The target is a hemerythrin family protein from Rhodospirillales.

Target sequence: MDPVVWQESWSVGNDSLDDDHKRLVSIINRVSDSMSDGQDPVWLLNDLKSYAKYHFDREEALMEAAEIEGLVEHKETHRMFVEWLTTLQATINLPEARFILLEAANEYLRDWLGRHILGTDMQYKGRI

Starting minibinder sequence: MTFEEKRKELEKIAIELFKELTEAVRTGESTPKEVRKLASLIRSIAAALEKDTEEAYDNAFELIDIVLN

In silico complex, binder last:
Amino acid sequence: MDPVVWQESWSVGNDSLDDDHKRLVSIINRVSDSMSDGQDPVWLLNDLKSYAKYHFDREEALMEAAEIEGLVEHKETHRMFVEWLTTLQATINLPEARFILLEAANEYLRDWLGRHILGTDMQYKGRI
Amino acid sequence: MTFEEKRKELEKIAIELFKELTEAVRTGESTPKEVRKLASLIRSIAAALEKDTEEAYDNAFELIDIVLN
Repeated sequence: MDPVVWQESWSVGNDSLDDDHKRLVSIINRVSDSMSDGQDPVWLLNDLKSYAKYHFDREEALMEAAEIEGLVEHKETHRMFVEWLTTLQATINLPEARFILLEAANEYLRDWLGRHILGTDMQYKGRI
Repeated sequence: MTFEEKRKELEKIAIELFKELTEAVRTGESTPKEVRKLASLIRSIAAALEKDTEEAYDNAFELIDIVLN
């Protein structure tokens, strides 16, 4: 599975938020690498969740200050991702399900970040 | 079902429900309430499997029936 690679087309026009997104890409790639190496990704999933919440809080605050329309829906997207990740963390130690759940999670994580940035975050590009 | 059969069935259900949760979040076609309900059920099944008692498994099966009907 190829790593997720940051592309300049993913820039939302805010250097701080772009740095957050680059960090999220890095963590997601480390989860994928952990699976390939047969390592337990528990700490990486904790890091991902913590960093995602940090990033979401900052992004939402900037959007609120700039009065970006669609903020409620944007927040819902963030909450659904956190809910999904929390549920993955609860199920990761199920002995026979572990590989299947991690493989599904890896595919989703890689897809989600790109779609979120290019679809949802682009709505505020240049305004925060 | 035997103790082992109950455990295996609950693991199978958790996998199937997690795939449904992933699809629900991916498509955005489910409401936040529907997503939270499914996520909560999955976490309850996982907790029962961690507790690893027949009583916990039986309670989980009852909860699955209540939530999914």

All structures here are computed, and the effect of each mutation is inferred from those predictions rather than measured.

We begin by changing the binder's threonine 22 to isoleucine. In the first helix, this threonine hydrogen-bonds to the target's Trp84 and rests against its Tyr108. The variant is a drop, predicted to bind far worse, and it cannot be placed reliably on the target. Isoleucine is branched like threonine but is larger and has no hydroxyl, so the missing hydrogen bond, crowding or both may be responsible.

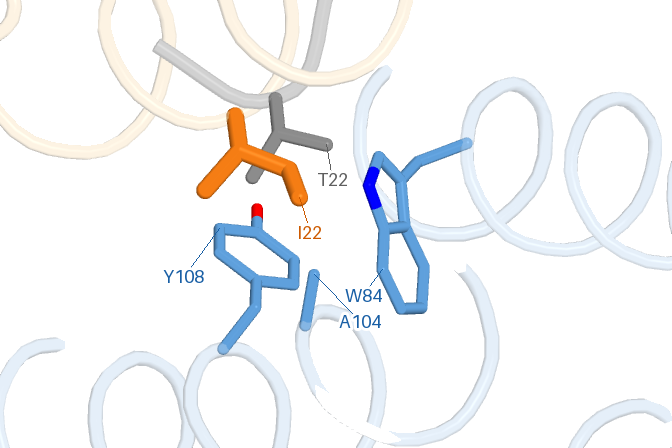
Threonine 22 to isoleucine beside Trp84, Ala104 and Tyr108, with the old side chain gray, the new one orange and target residues blue. Dashes in these pictures mark polar contacts in a single prediction; a bond that most other predictions lack is treated as absent in the text.

One turn of this helix also holds Leu21, which lies against the target's Trp84 and Thr87. Following the mutation of leucine 21 to glutamine, the binder is predicted to bind more weakly. Glutamine reaches the same residues, so the likely problem is chemistry: a polar amide gives up water less readily than leucine and makes a poorer partner for a tryptophan ring.

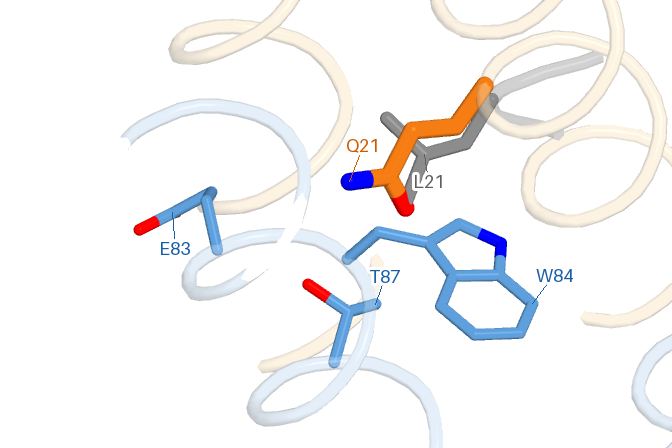
Leucine 21 to glutamine, with the target's Glu83, Trp84 and Thr87.

The binder's Phe18 sits among the target's Trp84, Thr87, Leu88 and Leu101. Changing phenylalanine 18 to tyrosine greatly weakens predicted binding. The ring keeps its neighbors and even gains a hydrogen bond to Trp84, while the binder's Ala39 loses touch with the target's Glu83. Probably the new bond cannot repay the cost of fitting a hydroxyl into this largely nonpolar pocket.

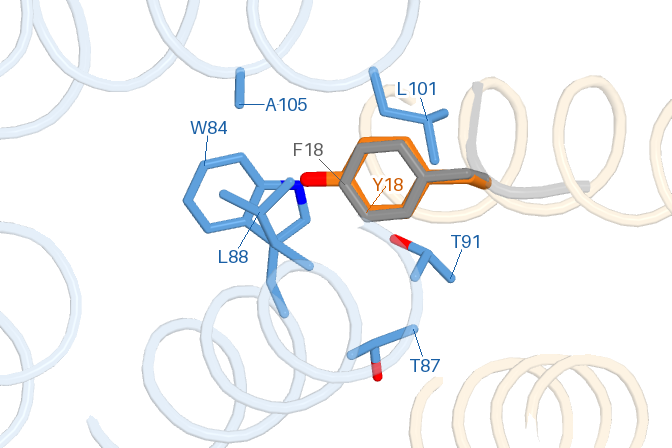
Phenylalanine 18 to tyrosine among the target's Trp84, Thr87, Leu88 and Leu101.

On the binder's second helix, we change alanine 39 to leucine, where the methyl group meets the target's Glu83. The prediction is no gain, no loss. Leucine still meets Glu83, but other contacts shift. The binder's Arg43 trades packing against Thr87 and Ala90 for contact with Thr86 and a hydrogen bond to the Glu83 backbone, and its Pro32 leaves Glu76. The extra bulk seems to be accommodated without benefit, and the starting design remains the template, the best sequence so far.

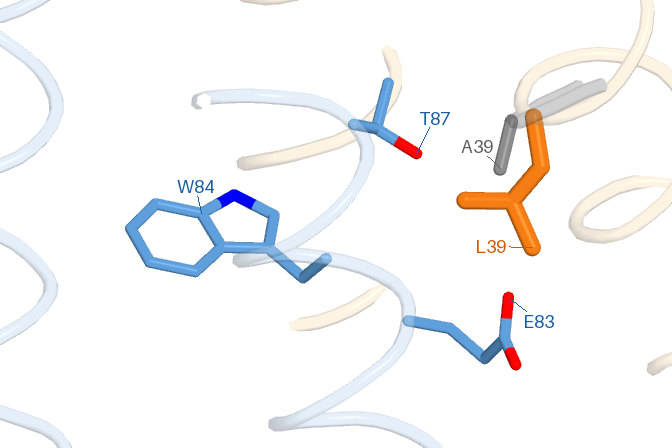
Alanine 39 to leucine near the target's Glu83, Trp84 and Thr87.

The next variant combines alanine 14 to valine, isoleucine 42 to tyrosine and alanine 46 to serine. On the target, Ala14 grazes Leu94, Ile42 contacts Thr87, and Ala46 lies against Ala90 and Thr91. Following these mutations, the binder is expected to bind much more weakly. Val14 and Ser46 now contact Leu94, and Tyr42 spans Thr87 and Thr91. However, the binder's Phe18 and Arg43 both lose packing against Thr87, and Arg43 also leaves Ala90. Larger side chains may disturb the fit, though no single mutation can be blamed.

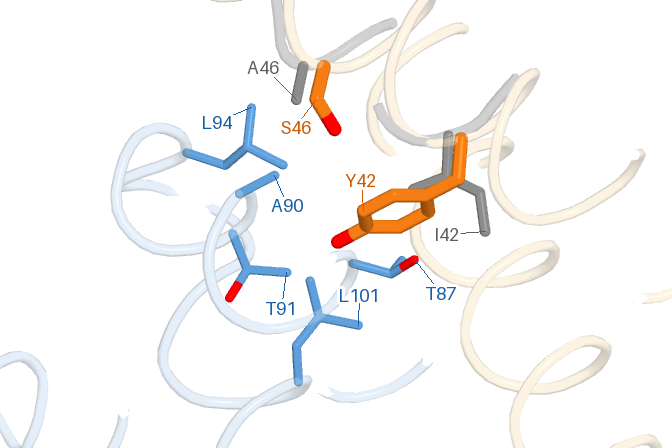
Isoleucine 42 to tyrosine and alanine 46 to serine, with the target's Thr87, Ala90, Thr91 and Leu94.

Now take glutamate 11 to lysine, arginine 43 to asparagine and leucine 49 to tryptophan together. Glu11 lies close to the target's like-charged Glu96, and Leu49 touches its Leu94. Arg43 forms a salt bridge with Glu83, hydrogen-bonds to Thr87 and contacts Ala90. This combination severely weakens predicted binding, leaving no dependable model of the complex. Asparagine cannot supply arginine's charge or reach, and tryptophan may be too bulky, but these effects cannot be separated from that of the lysine.

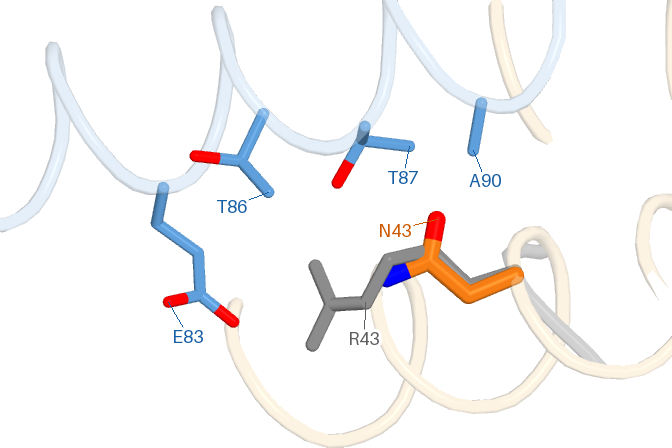
Arginine 43 to asparagine, with the target's Glu83, Thr86, Thr87 and Ala90.

Returning to the methyl group against the target's Glu83, we change alanine 39 to glycine. This variant is a keeper, predicted to bind better, and becomes the template. Glycine only brushes Glu83 and Thr87, while the binder's Val35 gains contact with Glu83. Removing the side chain may let the helix settle differently. Since leucine was tolerated here, size alone does not explain the result.

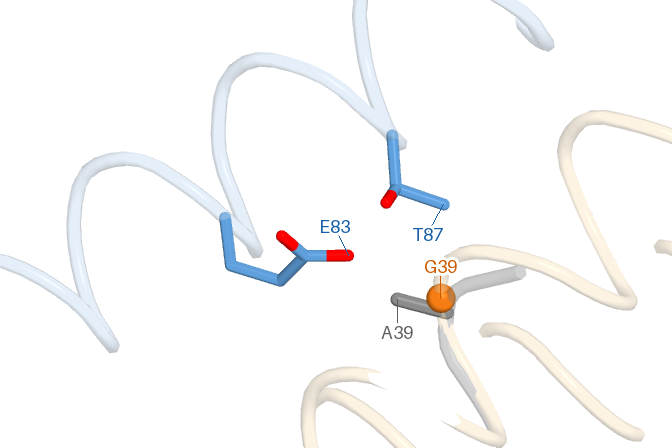
Alanine 39 to glycine beside the target's Glu83 and Thr87.

The binder's Glu11 still faces the negative charge of the target's Glu96. Following the mutation of glutamate 11 to valine, the binder is predicted to bind more strongly, and the template takes on Val11. Valine rests against Glu96, and salt bridges appear from the binder's Arg7 to Glu96 and from its Arg26 to Asp111. The likely explanation is that removing an acid relieves repulsion and frees Glu96 to pair with a nearby arginine.

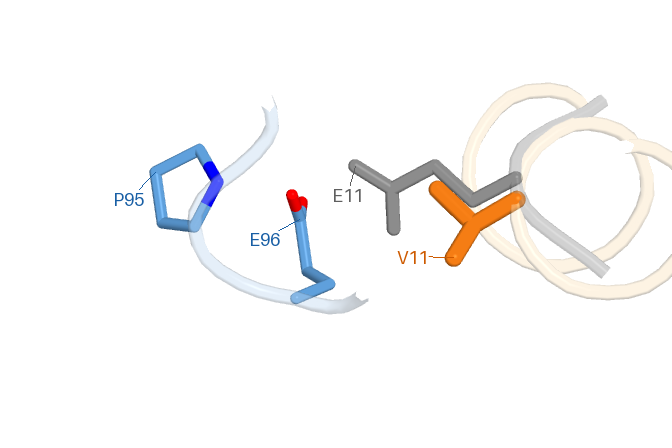
Glutamate 11 to valine, with the target's Pro95 and Glu96.

Next come lysine 19 to leucine, alanine 24 to glycine and valine 25 to isoleucine, all in the first helix. Lys19 skims the target's Ile100, Ala24 has no consistent partner, and Val25 contacts Met80, Trp84 and Tyr108. The set improves predicted binding and is carried forward. Leu19 lightly touches Leu101 and Ala104, Gly24 still has no steady contact, and Ile25 retains only Trp84. The binder's Arg36 leaves Glu83 and forms a salt bridge with Glu76, while its Arg26 loses the bridge to Asp111. Leucine may suit its nonpolar surroundings better than lysine, but the contacts do not clearly explain the gain, and the credit belongs to the group.

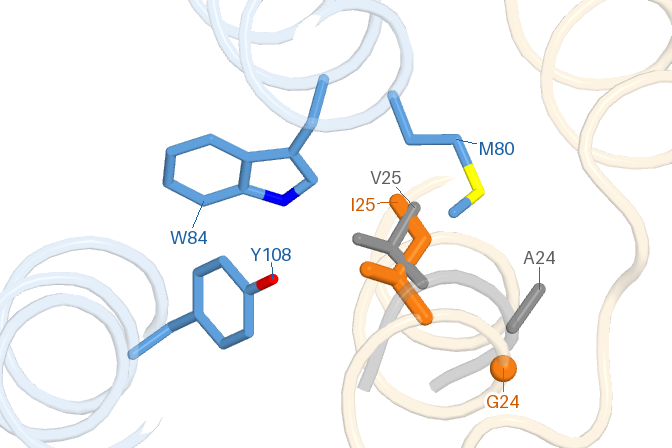
Valine 25 to isoleucine and alanine 24 to glycine, with the target's Met80, Trp84 and Tyr108.

The binder's Arg36 now pairs with the target's Glu76 but also sits near its positively charged Arg79. The arginine 36 to tyrosine variant shows no predicted gain or loss, so the template stands. Tyrosine hydrogen-bonds to Glu76 and lies along Arg79, Met80 and Glu83, while the binder's Val35 loses Glu83. Broader packing and relief of repulsion may roughly offset the lost salt bridge.

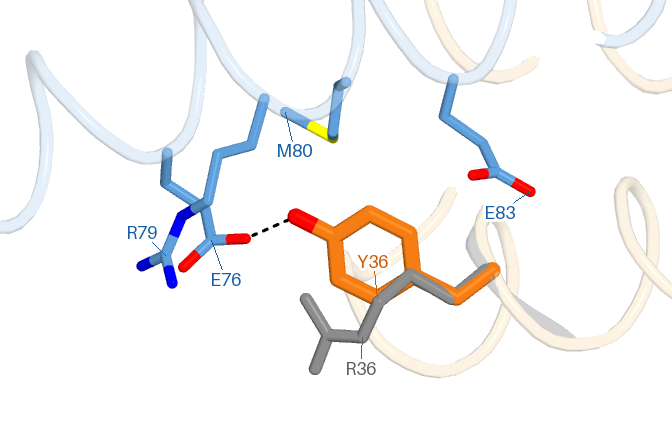
Arginine 36 to tyrosine among the target's Glu76, Arg79, Met80 and Glu83.

The binder's Arg26 rests on the target's Tyr108, close to the like charge of Arg115. Following the mutation of arginine 26 to tryptophan, modelled binding is about as strong as before, and the change is not kept. Tryptophan spreads across Glu107, Tyr108 and Asp111, with hydrogen bonds to Asp111 and, through its backbone, to Arg115. These polar partners may be just as well satisfied by water, a reminder that more contacts need not mean a better design.

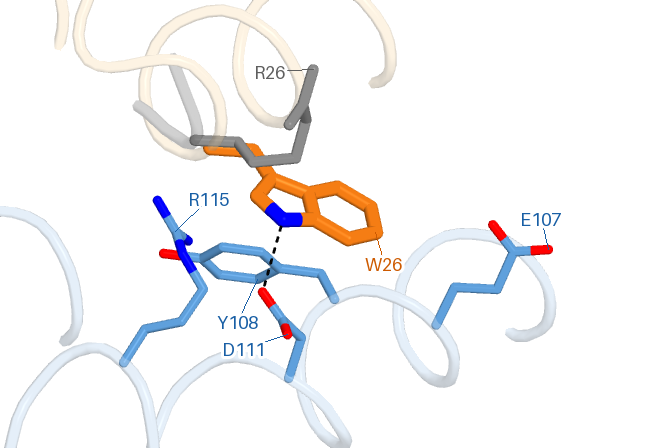
Arginine 26 to tryptophan, with the target's Glu107, Tyr108, Asp111 and Arg115.

Another variant joins valine 11 to asparagine, arginine 36 to tyrosine and serine 40 to asparagine. Val11 touches the target's Glu96, Arg36 pairs with Glu76, and Ser40 only just reaches Glu83. Together they have essentially no effect on predicted binding and are left behind. Asn11 hydrogen-bonds to the backbone of Pro95, Tyr36 again bonds to Glu76, and Asn40 stays marginal. Elsewhere in the binder, Arg7 loses its salt bridge and Ile15 leaves Ile100 and Leu101, while Leu19 picks up Ile100 and Ile25 picks up Tyr108. The exchanges appear to balance.

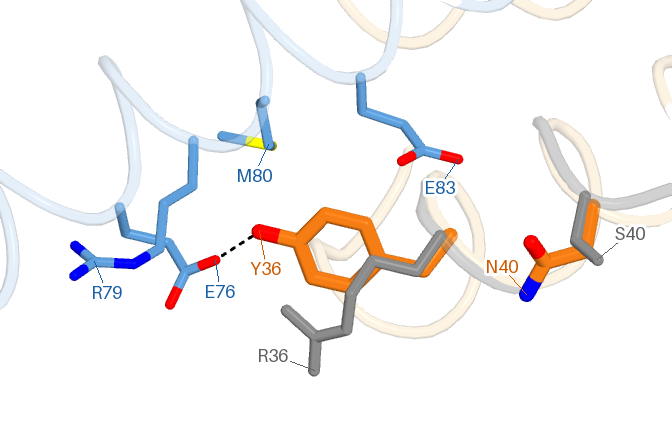
Arginine 36 to tyrosine and serine 40 to asparagine, with the target's Glu76, Arg79, Met80 and Glu83.

Consider valine 11 to alanine, leucine 21 to phenylalanine and valine 35 to alanine. Their respective target partners are Glu96, Trp84 with Thr87, and Met80 with Glu83. This variant is computed to bring neither gain nor loss, and the template is unchanged. Both alanines make only faint contact, while Phe21 keeps leucine's partners and adds Glu83. The binder's Arg36 gains Glu83 and its Ile42 gains Thr91, but Ile15 loses Ile100. The larger ring may compensate for the smaller side chains, and unlike glutamine it keeps position 21 nonpolar.

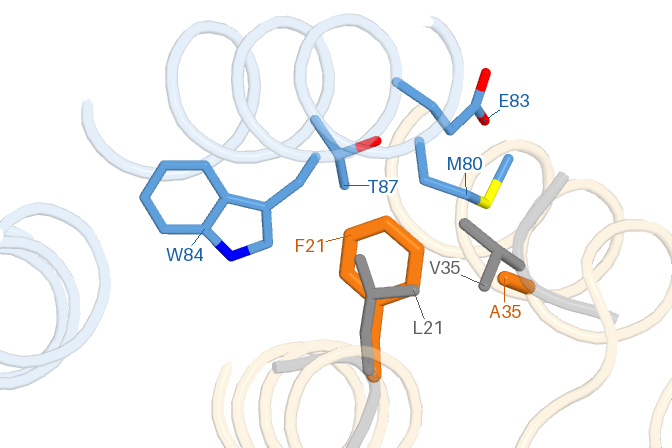
Leucine 21 to phenylalanine and valine 35 to alanine, with the target's Met80, Glu83, Trp84 and Thr87.

We then change valine 35 to isoleucine, enlarging a side chain that meets the target's Met80 and Glu83. Following this mutation, the binder is expected to bind about as strongly as before, so valine stays. Isoleucine contacts only Met80, which the binder's Pro32 no longer touches. The added carbon seems to redistribute the packing without improving it.

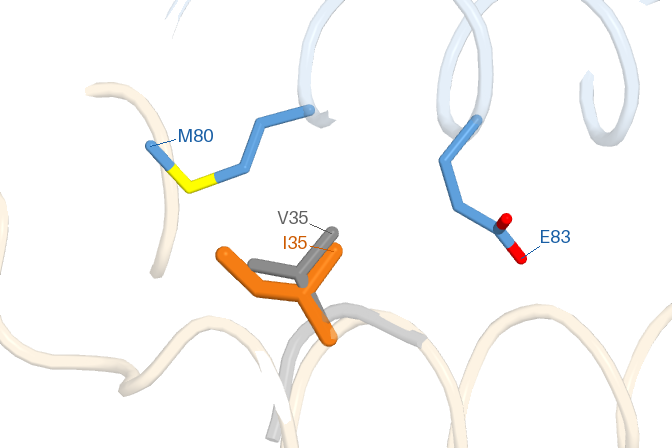
Valine 35 to isoleucine beside the target's Met80 and Glu83.

Arginine 36 to methionine revisits the binder residue that pairs with the target's Glu76 near Arg79. The mutation leaves predicted binding about the same and is not adopted. Methionine lies against Arg79 and Glu83, with no salt bridge. As with tyrosine, an attraction and a repulsion disappear together, which suggests that the charge here is worth little overall.

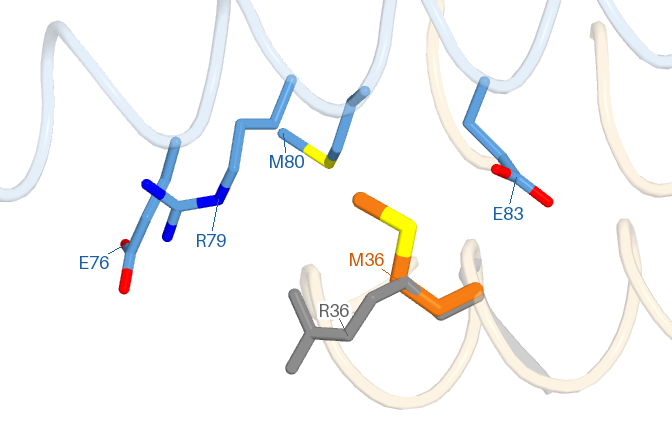
Arginine 36 to methionine, with the target's Glu76, Arg79, Met80 and Glu83.

The binder's Ile25 leans on the target's Trp84. For the isoleucine 25 to leucine variant, the prediction is again no gain, no loss, and isoleucine remains. Leucine reaches Met80 and Tyr108 as well as Trp84, as valine did earlier. This site apparently accepts more than one aliphatic shape.

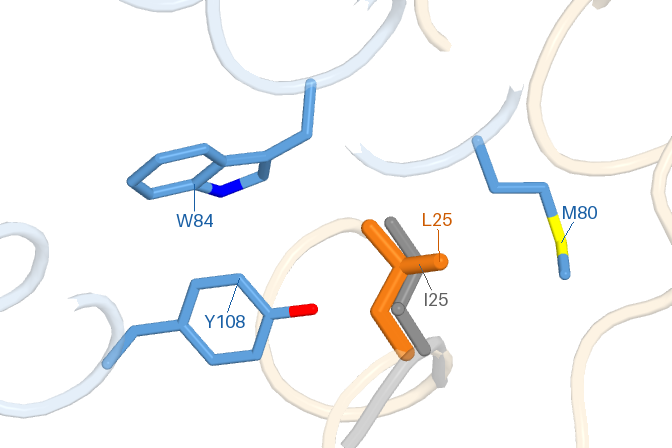
Isoleucine 25 to leucine among the target's Met80, Trp84 and Tyr108.

We also combine arginine 26 to proline, proline 32 to leucine and arginine 43 to leucine. On the target, Arg26 contacts Tyr108, Pro32 contacts Glu76 and Met80, and Arg43 pairs with Glu83, touches Thr86 and hydrogen-bonds to Thr87. Following these mutations, the binder is predicted to bind far more weakly, and they are discarded. Pro26 keeps Tyr108 and Leu32 adds Arg79, but Leu43 only grazes Thr86, Thr87 and Ala90. The binder's Arg36 also loses its bridge to Glu76, and Ile15 leaves Ile100. Losing the polar bonds of Arg43 is a plausible cause, as is placing proline in a helix, but neither is isolated.

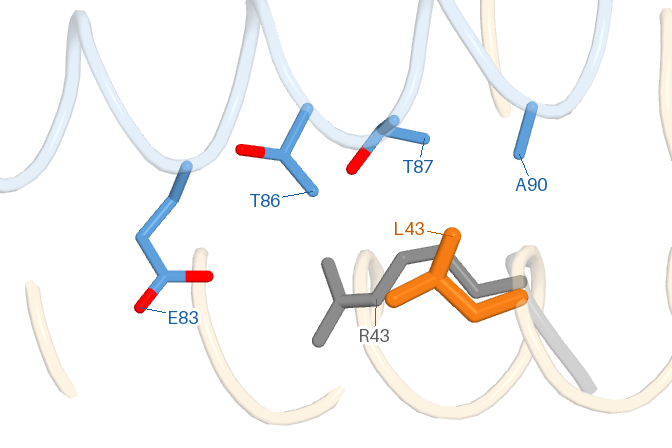
Arginine 43 to leucine, with the target's Glu83, Thr86, Thr87 and Ala90.

The best design overall carries glutamate 11 to valine, lysine 19 to leucine, alanine 24 to glycine, valine 25 to isoleucine and alanine 39 to glycine. It is predicted to bind far better than the starting design, with a confidently modelled interface.

Final sequence: MTFEEKRKELVKIAIELFLELTEGIRTGESTPKEVRKLGSLIRSIAAALEKDTEEAYDNAFELIDIVLN

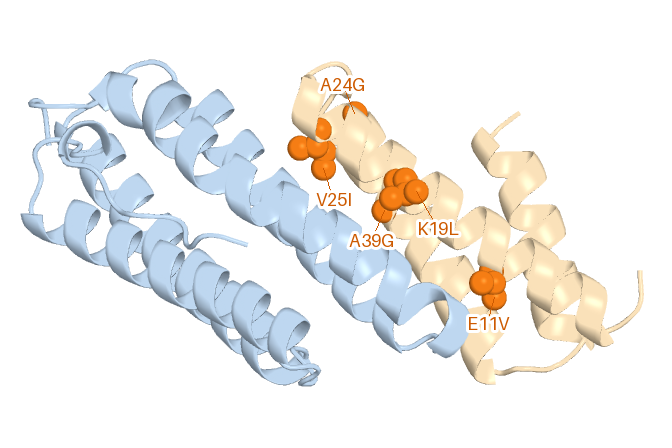
The whole final complex, with the target pale blue, the binder pale orange and the side chains that differ from the start as orange spheres.

For this target, the predictions favor a mostly nonpolar core around its Trp84. The binder supplies Phe18 for the pocket by Leu88 and Leu101, a hydrophobic residue at 21, an aliphatic one at 25, and Thr22 as a small hydrogen-bonding partner for Trp84. Its Ile15 extends this surface toward the target's Ala97 and Ile100. Tyrosine at 18, glutamine at 21 and isoleucine at 22 are each disfavored.

Along the binder's second helix, the predictions favor glycine at 39. Arg43, bonded to the target's Glu83 and Thr87, looks worth preserving, as do Ile42, Ala46 and Leu49, although all were changed only in groups. Binder positions 26, 35 and 36 tolerate some substitution, but extra contacts there bring no predicted gain. Opposite the target's Glu96, the predictions favor avoiding an acid at binder position 11 and using a neutral residue such as valine, with Arg7 nearby to form the salt bridge.